# Antibody Fv edits against a RelE/ParE family toxin

The target was a type II toxin-antitoxin system RelE/ParE family toxin from Gemmatimonadota.

Target sequence: MKQARFQIRYEPEVTGFIAKLAKVPQKQVERDFEKLAGRGLKARPPLTGHIEGPIWELRSKVAGYGLYRIFYYRDGAASFHAFYPYHKKDNRLPNRVRVEVLGRYEQLTGKKP

Starting Fv, with heavy and light chains each numbered sequentially: VH: EVKLVESEGGLVQPGSSMKFSCTASGFDFDVYSMAWVRQVPGKGLEWVANIGNEADFTDYLDSLKSRFIISRDNAKNILYLQMSSLKSEDTATYYCARYKLSTYMAYWGQGTTLTVSS VL: DIVMTQSQKFMSTSVGDRVSVTCKASQNIRHYVAWYQQKPGQSPKALIYSASYRASGVPDRFTGSGSGTDFTLTINNVQSEDLAYFCQQYYSFPTTFGGGTKLEIK

All structures and outcomes here were computed predictions, not measurements.

Step 1. The thing to know about heavy L101A with light Y91D was that the pair weakened the predicted interaction. Heavy A101 kept the backbone hydrogen bond to target Y10 but lost leucine's packing against Y10, I18, E30 and F33. Light D91 traded packing against target R9 for a salt bridge. Lost nonpolar contact probably outweighed the new charge pairing.

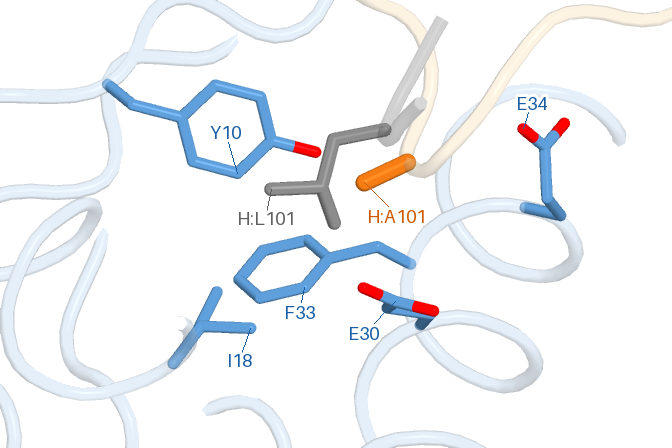
Heavy L101A near target Y10, I18, E30 and F33, with the old side chain gray, the new one orange and target residues blue. The close-ups each come from a single predicted structure, whose polar contacts are dashed; the discussion ignores those that don't recur across predictions.

Step 2. Light S50G with light Y90L was worth a look, because it greatly impaired predicted binding. Light position 50 made no lasting target contact either way, and light L90 retained the backbone hydrogen bond to target Q7. Heavy S102 lost its hydrogen bond to target E34, but that hardly explained so large a drop.

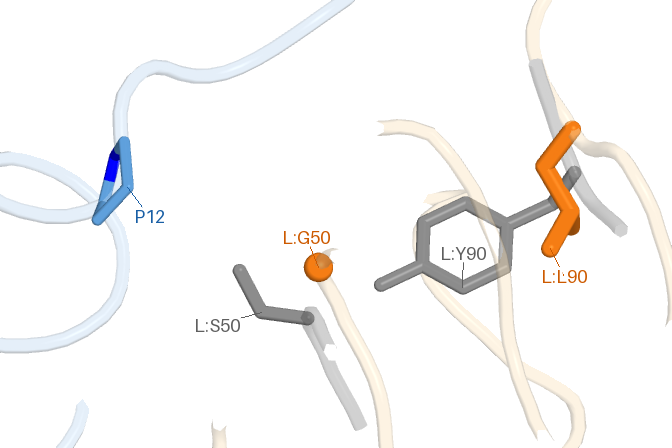
Light Y90L and S50G, shown with target P12.

Step 3. The heavy T103V and light Y32F variant was dropped, with far worse predicted binding. Both edits removed a hydroxyl. Heavy V103 still lay against target Y10, while light F32 stayed against R9 but lost the hydrogen bond to Y10's backbone. Despite new packing elsewhere, heavy D28 lost its salt bridge to target R31, and heavy L101 left F33. Neither edit could be blamed alone.

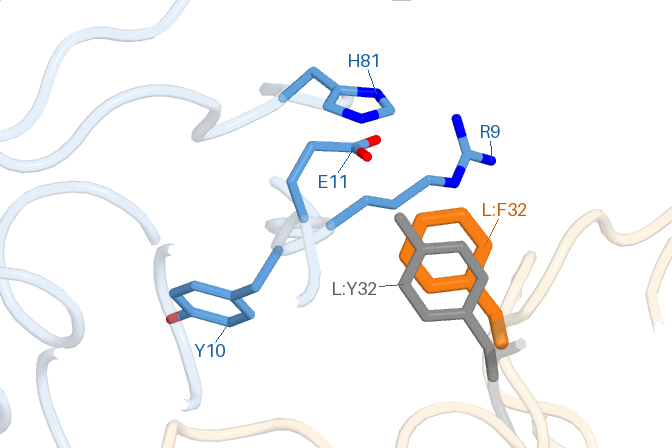
Light Y32F beside target R9, Y10, E11 and H81.

Step 4. Light Y90D, on its own, weakened the predicted interaction. Its backbone hydrogen bond to target Q7 survived. Heavy F57 gained contact with target G38, while heavy L101 lost F33. The tyrosine may have supported the neighbouring loops in a way that a small, charged side chain could not.

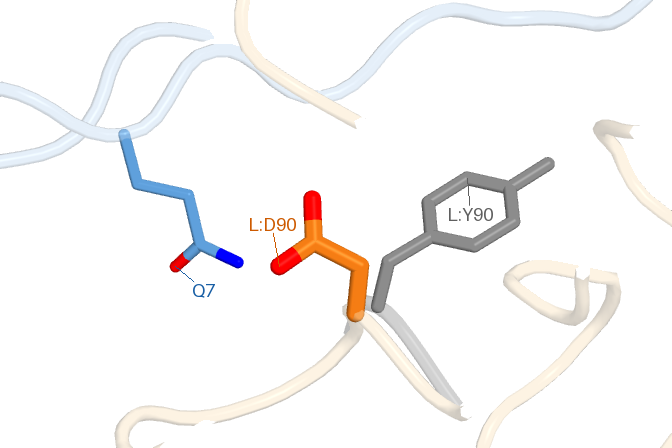
Light Y90D beside target Q7.

Step 5. Heavy K100Q with light Y32H improved predicted binding and became the current lead. In CDR-H3, a hydrogen bond from Q100 replaced the salt bridge to target E30. Light H32 remained against target R9 without bonding to Y10's backbone. Heavy V31 gained packing with target E30, and heavy D28 lost its R31 salt bridge. Neutral glutamine may have been easier to bury than lysine, though the edits came together.

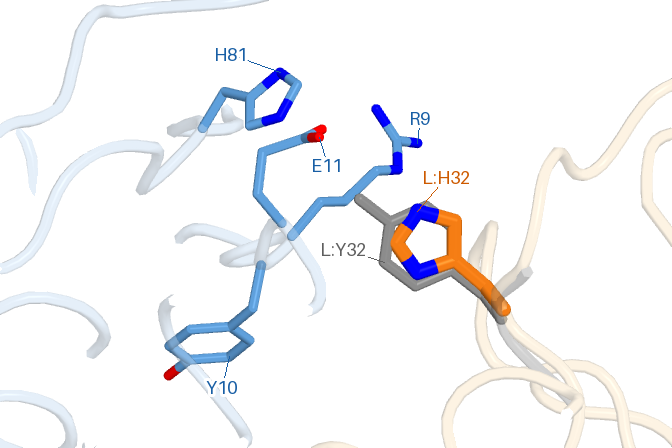
Light Y32H beside target R9, Y10, E11 and H81.

Step 6. The heavy D28T and light Y53W variant brought no clear predicted gain or loss, so the current lead stayed. Heavy T28 touched target K27 without aspartate's salt bridge. Light W53 extended its contact from target P12 to E13 and G16, while light R30 lost its salt bridge to E11. Broader packing may have offset the lost charge pairs.

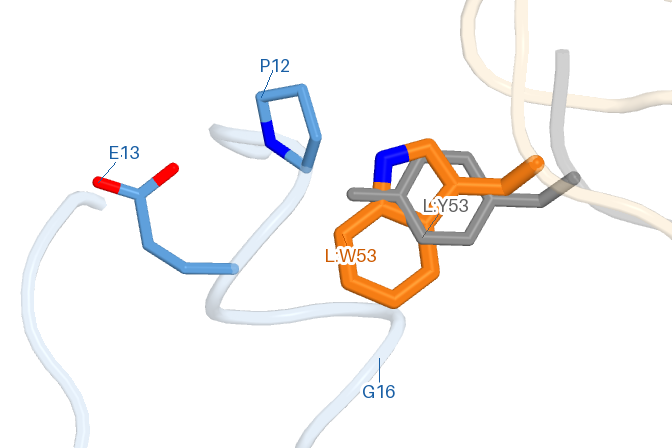
Light Y53W beside target P12, E13 and G16.

Step 7. The thing to know about heavy F57Y with light H32Y was that the pair left the predicted interaction about the same. Heavy Y57 kept its contacts with target R5 and G38 and added a hydrogen bond to E34. Light Y32 restored the bond to target Y10's backbone. These bonds may merely have replaced bonds to water, and neither edit was kept.

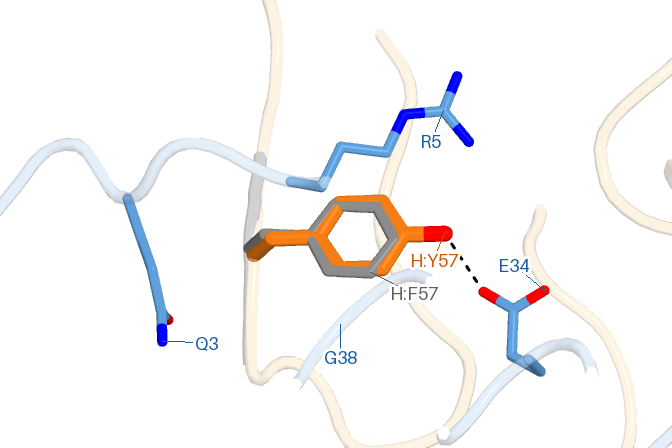
Heavy F57Y near target Q3, R5, E34 and G38.

Step 8. Heavy F57W was worth a look, because it improved predicted binding, and it joined the current lead. This CDR-H2 residue stayed against target R5 and let go of G38. Heavy V31 gained contact with target K27, and heavy S102 a backbone hydrogen bond to E34. The larger, electron-rich ring plausibly made a better partner for arginine's flat, positive end.

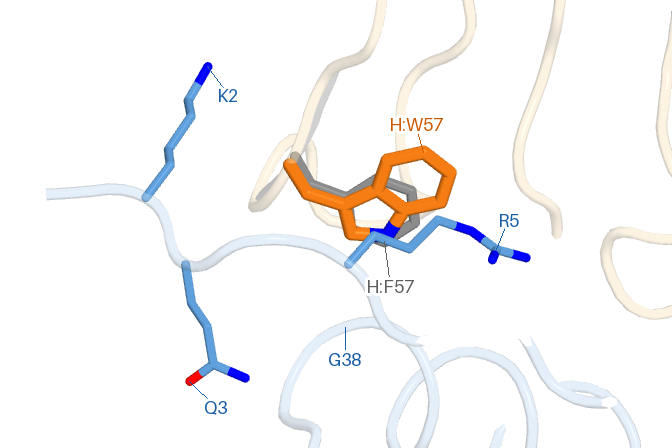
Heavy F57W near target K2, Q3, R5 and G38.

Step 9. The heavy S102L and light Y53R variant was a keeper, predicted to bind better, and became the current lead. Heavy L102 gave up serine's hydrogen bonds to target R5 and E34, only grazing those residues and A37. Light R53 shifted from target P12 to G16. Although some peripheral contacts disappeared, heavy D59 formed a salt bridge with target R5, and heavy S33 gained a backbone hydrogen bond to E34. The benefit may have come through these other residues.

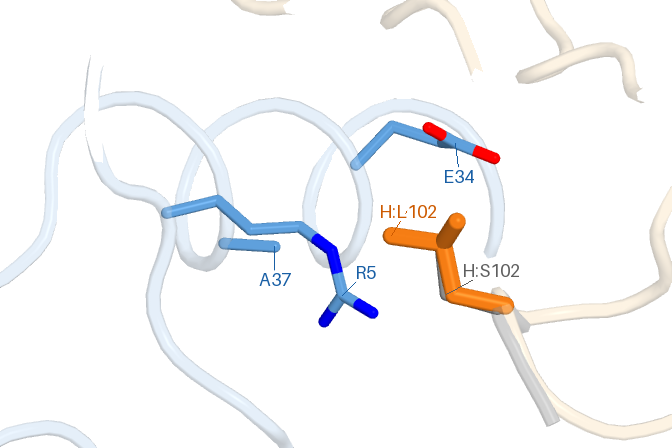
Heavy S102L near target R5, E34 and A37.

Step 10. Heavy D28N with heavy L101Q weakened the predicted interaction and was dropped. Heavy N28 lost the salt bridge to target K27 and scarcely reached it. Heavy Q101 held on to target Y10, I18 and E30 but lost F33. A polar amide was probably a poor match for this largely hydrophobic pocket.

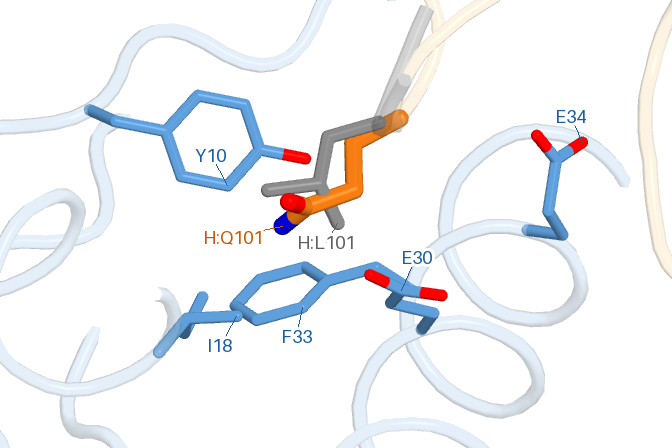
Heavy L101Q among target Y10, I18, E30, F33 and E34.

Step 11. Light Y49R with light S92I barely moved predicted binding, and the current lead stood. Light framework position 49 exchanged packing against target T15 for a hydrogen bond to it. Light I92, like serine, only brushed target Q7 and R9, while light Y91 regained a backbone bond to Q7. Target T15 seemed to accept either kind of partner.

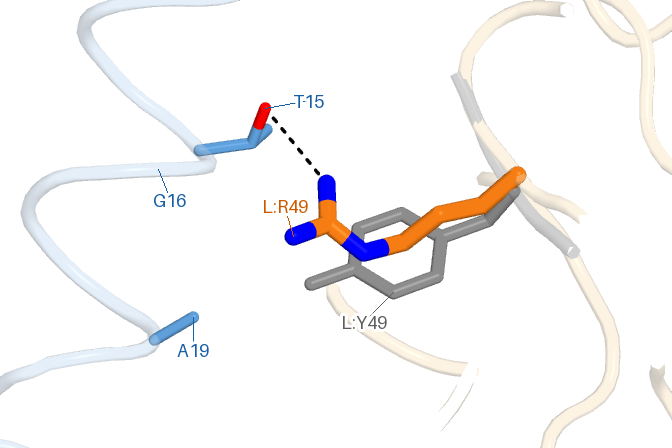
Light Y49R near target T15, G16 and A19.

Step 12. The light R53F and light Y91W variant offered no clear predicted gain or loss and was not kept. Light F53 covered target P12 and T15 as well as G16. Light W91 preserved tyrosine's packing and backbone hydrogen bond with target R9. As in step 6, wider aromatic coverage of this helix came with no net benefit.

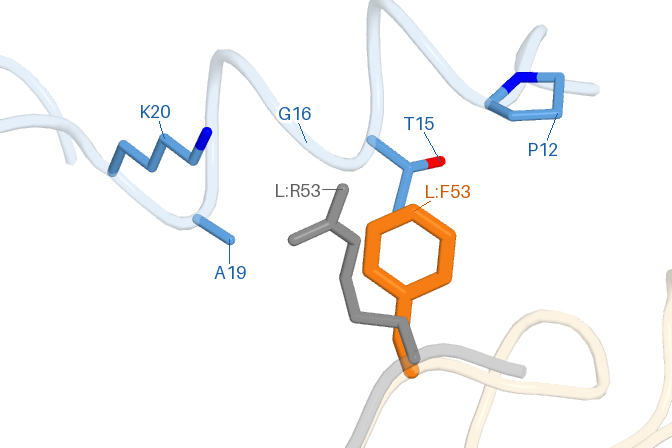
Light R53F along target P12, T15, G16, A19 and K20.

Step 13. The thing to know about heavy D28Y was that it left the predicted interaction much as it was. Tyrosine rested against target K27 without the salt bridge, while heavy A55 and light R53 gained hydrogen bonds to target K2 and P12. The charge pair thus looked replaceable, and the current lead kept aspartate.

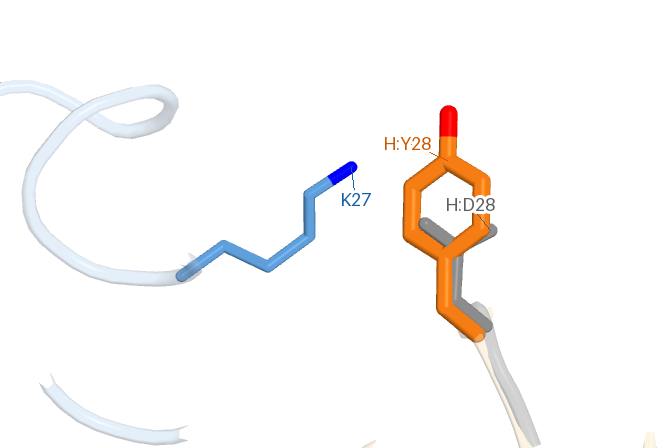
Heavy D28Y beside target K27.

Step 14. Heavy L101F was worth a look, because it impaired predicted binding with no other edit present. The backbone hydrogen bond to target Y10 and contacts with I18 and E30 remained, but packing against Y10 and F33 vanished. Heavy D59 also lost its salt bridge to target R5. The rigid ring apparently fitted the pocket less well than branched leucine.

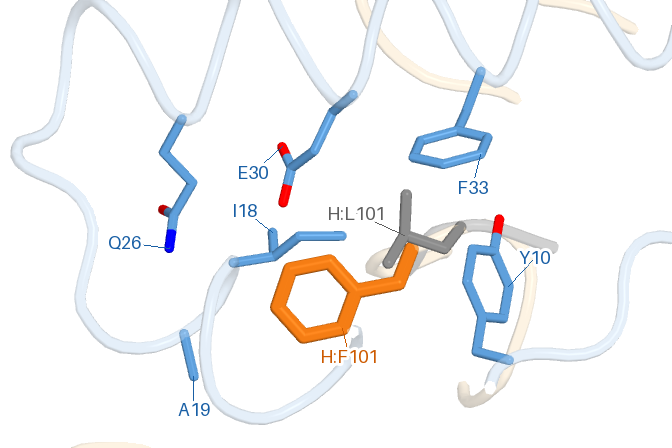
Heavy L101F among target Y10, I18, E30 and F33.

Step 15. The light H31W and light F93L variant was dropped, with worse predicted binding. Light W31 lay against target E11 and P12 but lost histidine's hydrogen bond to Y10's backbone. Light position 93, already marginal, lost its faint contact with target Q7. The missing hydrogen bond was a plausible cause, though it was not isolated.

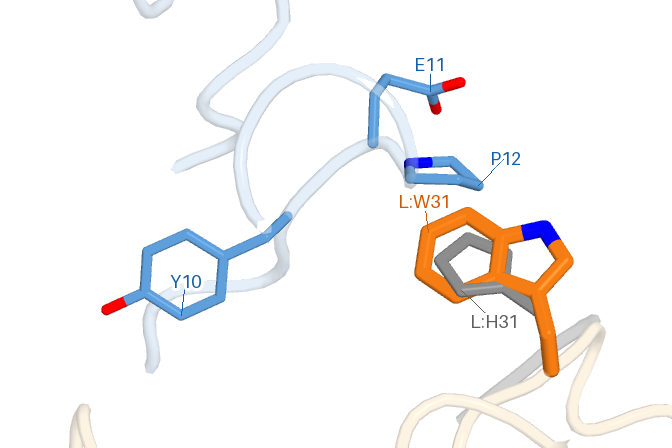
Light H31W beside target Y10, E11 and P12.

The best design was the lead from step 9, carrying heavy F57W, K100Q and S102L with light Y32H and Y53R. It was predicted to bind far better than the start, with a confidently modelled interface.

Final sequence: VH: EVKLVESEGGLVQPGSSMKFSCTASGFDFDVYSMAWVRQVPGKGLEWVANIGNEADWTDYLDSLKSRFIISRDNAKNILYLQMSSLKSEDTATYYCARYQLLTYMAYWGQGTTLTVSS VL: DIVMTQSQKFMSTSVGDRVSVTCKASQNIRHHVAWYQQKPGQSPKALIYSASRRASGVPDRFTGSGSGTDFTLTINNVQSEDLAYFCQQYYSFPTTFGGGTKLEIK

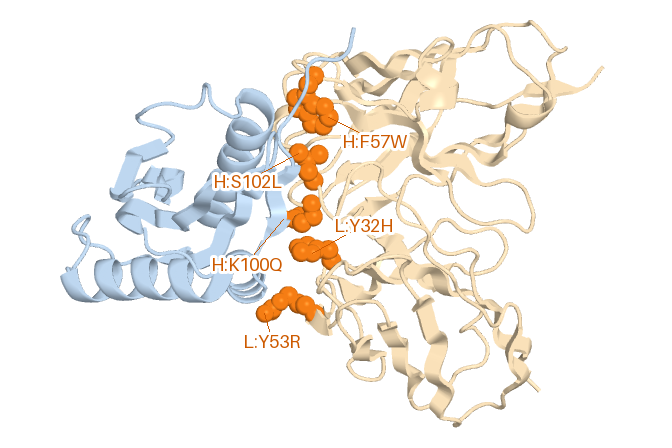
The whole final complex, with the target pale blue, the binder pale orange and side chains that differ from the start as orange spheres.

The predictions favored leucine at heavy 101, filling the pocket of target Y10, I18, E30 and F33; every variant with a smaller, polar or aromatic replacement fared worse. Target R5 was best served by tryptophan at heavy 57, with heavy D59 supplying a salt bridge. Target E30 took hydrogen bonds from heavy Y32 and Q100 without needing a positive partner, and E34 was met by heavy S33.

Along target R9 and Y10, the predictions favored rings at light 32 and 91, and backbone bonding from light H31, light Y91 and heavy L101. Heavy 28 and light 49 and 53 tolerated varied side chains. The changes to avoid were replacing heavy L101 or light Y90 and, on evidence from paired edits only, heavy T103V with light Y32F, or light H31W with F93L.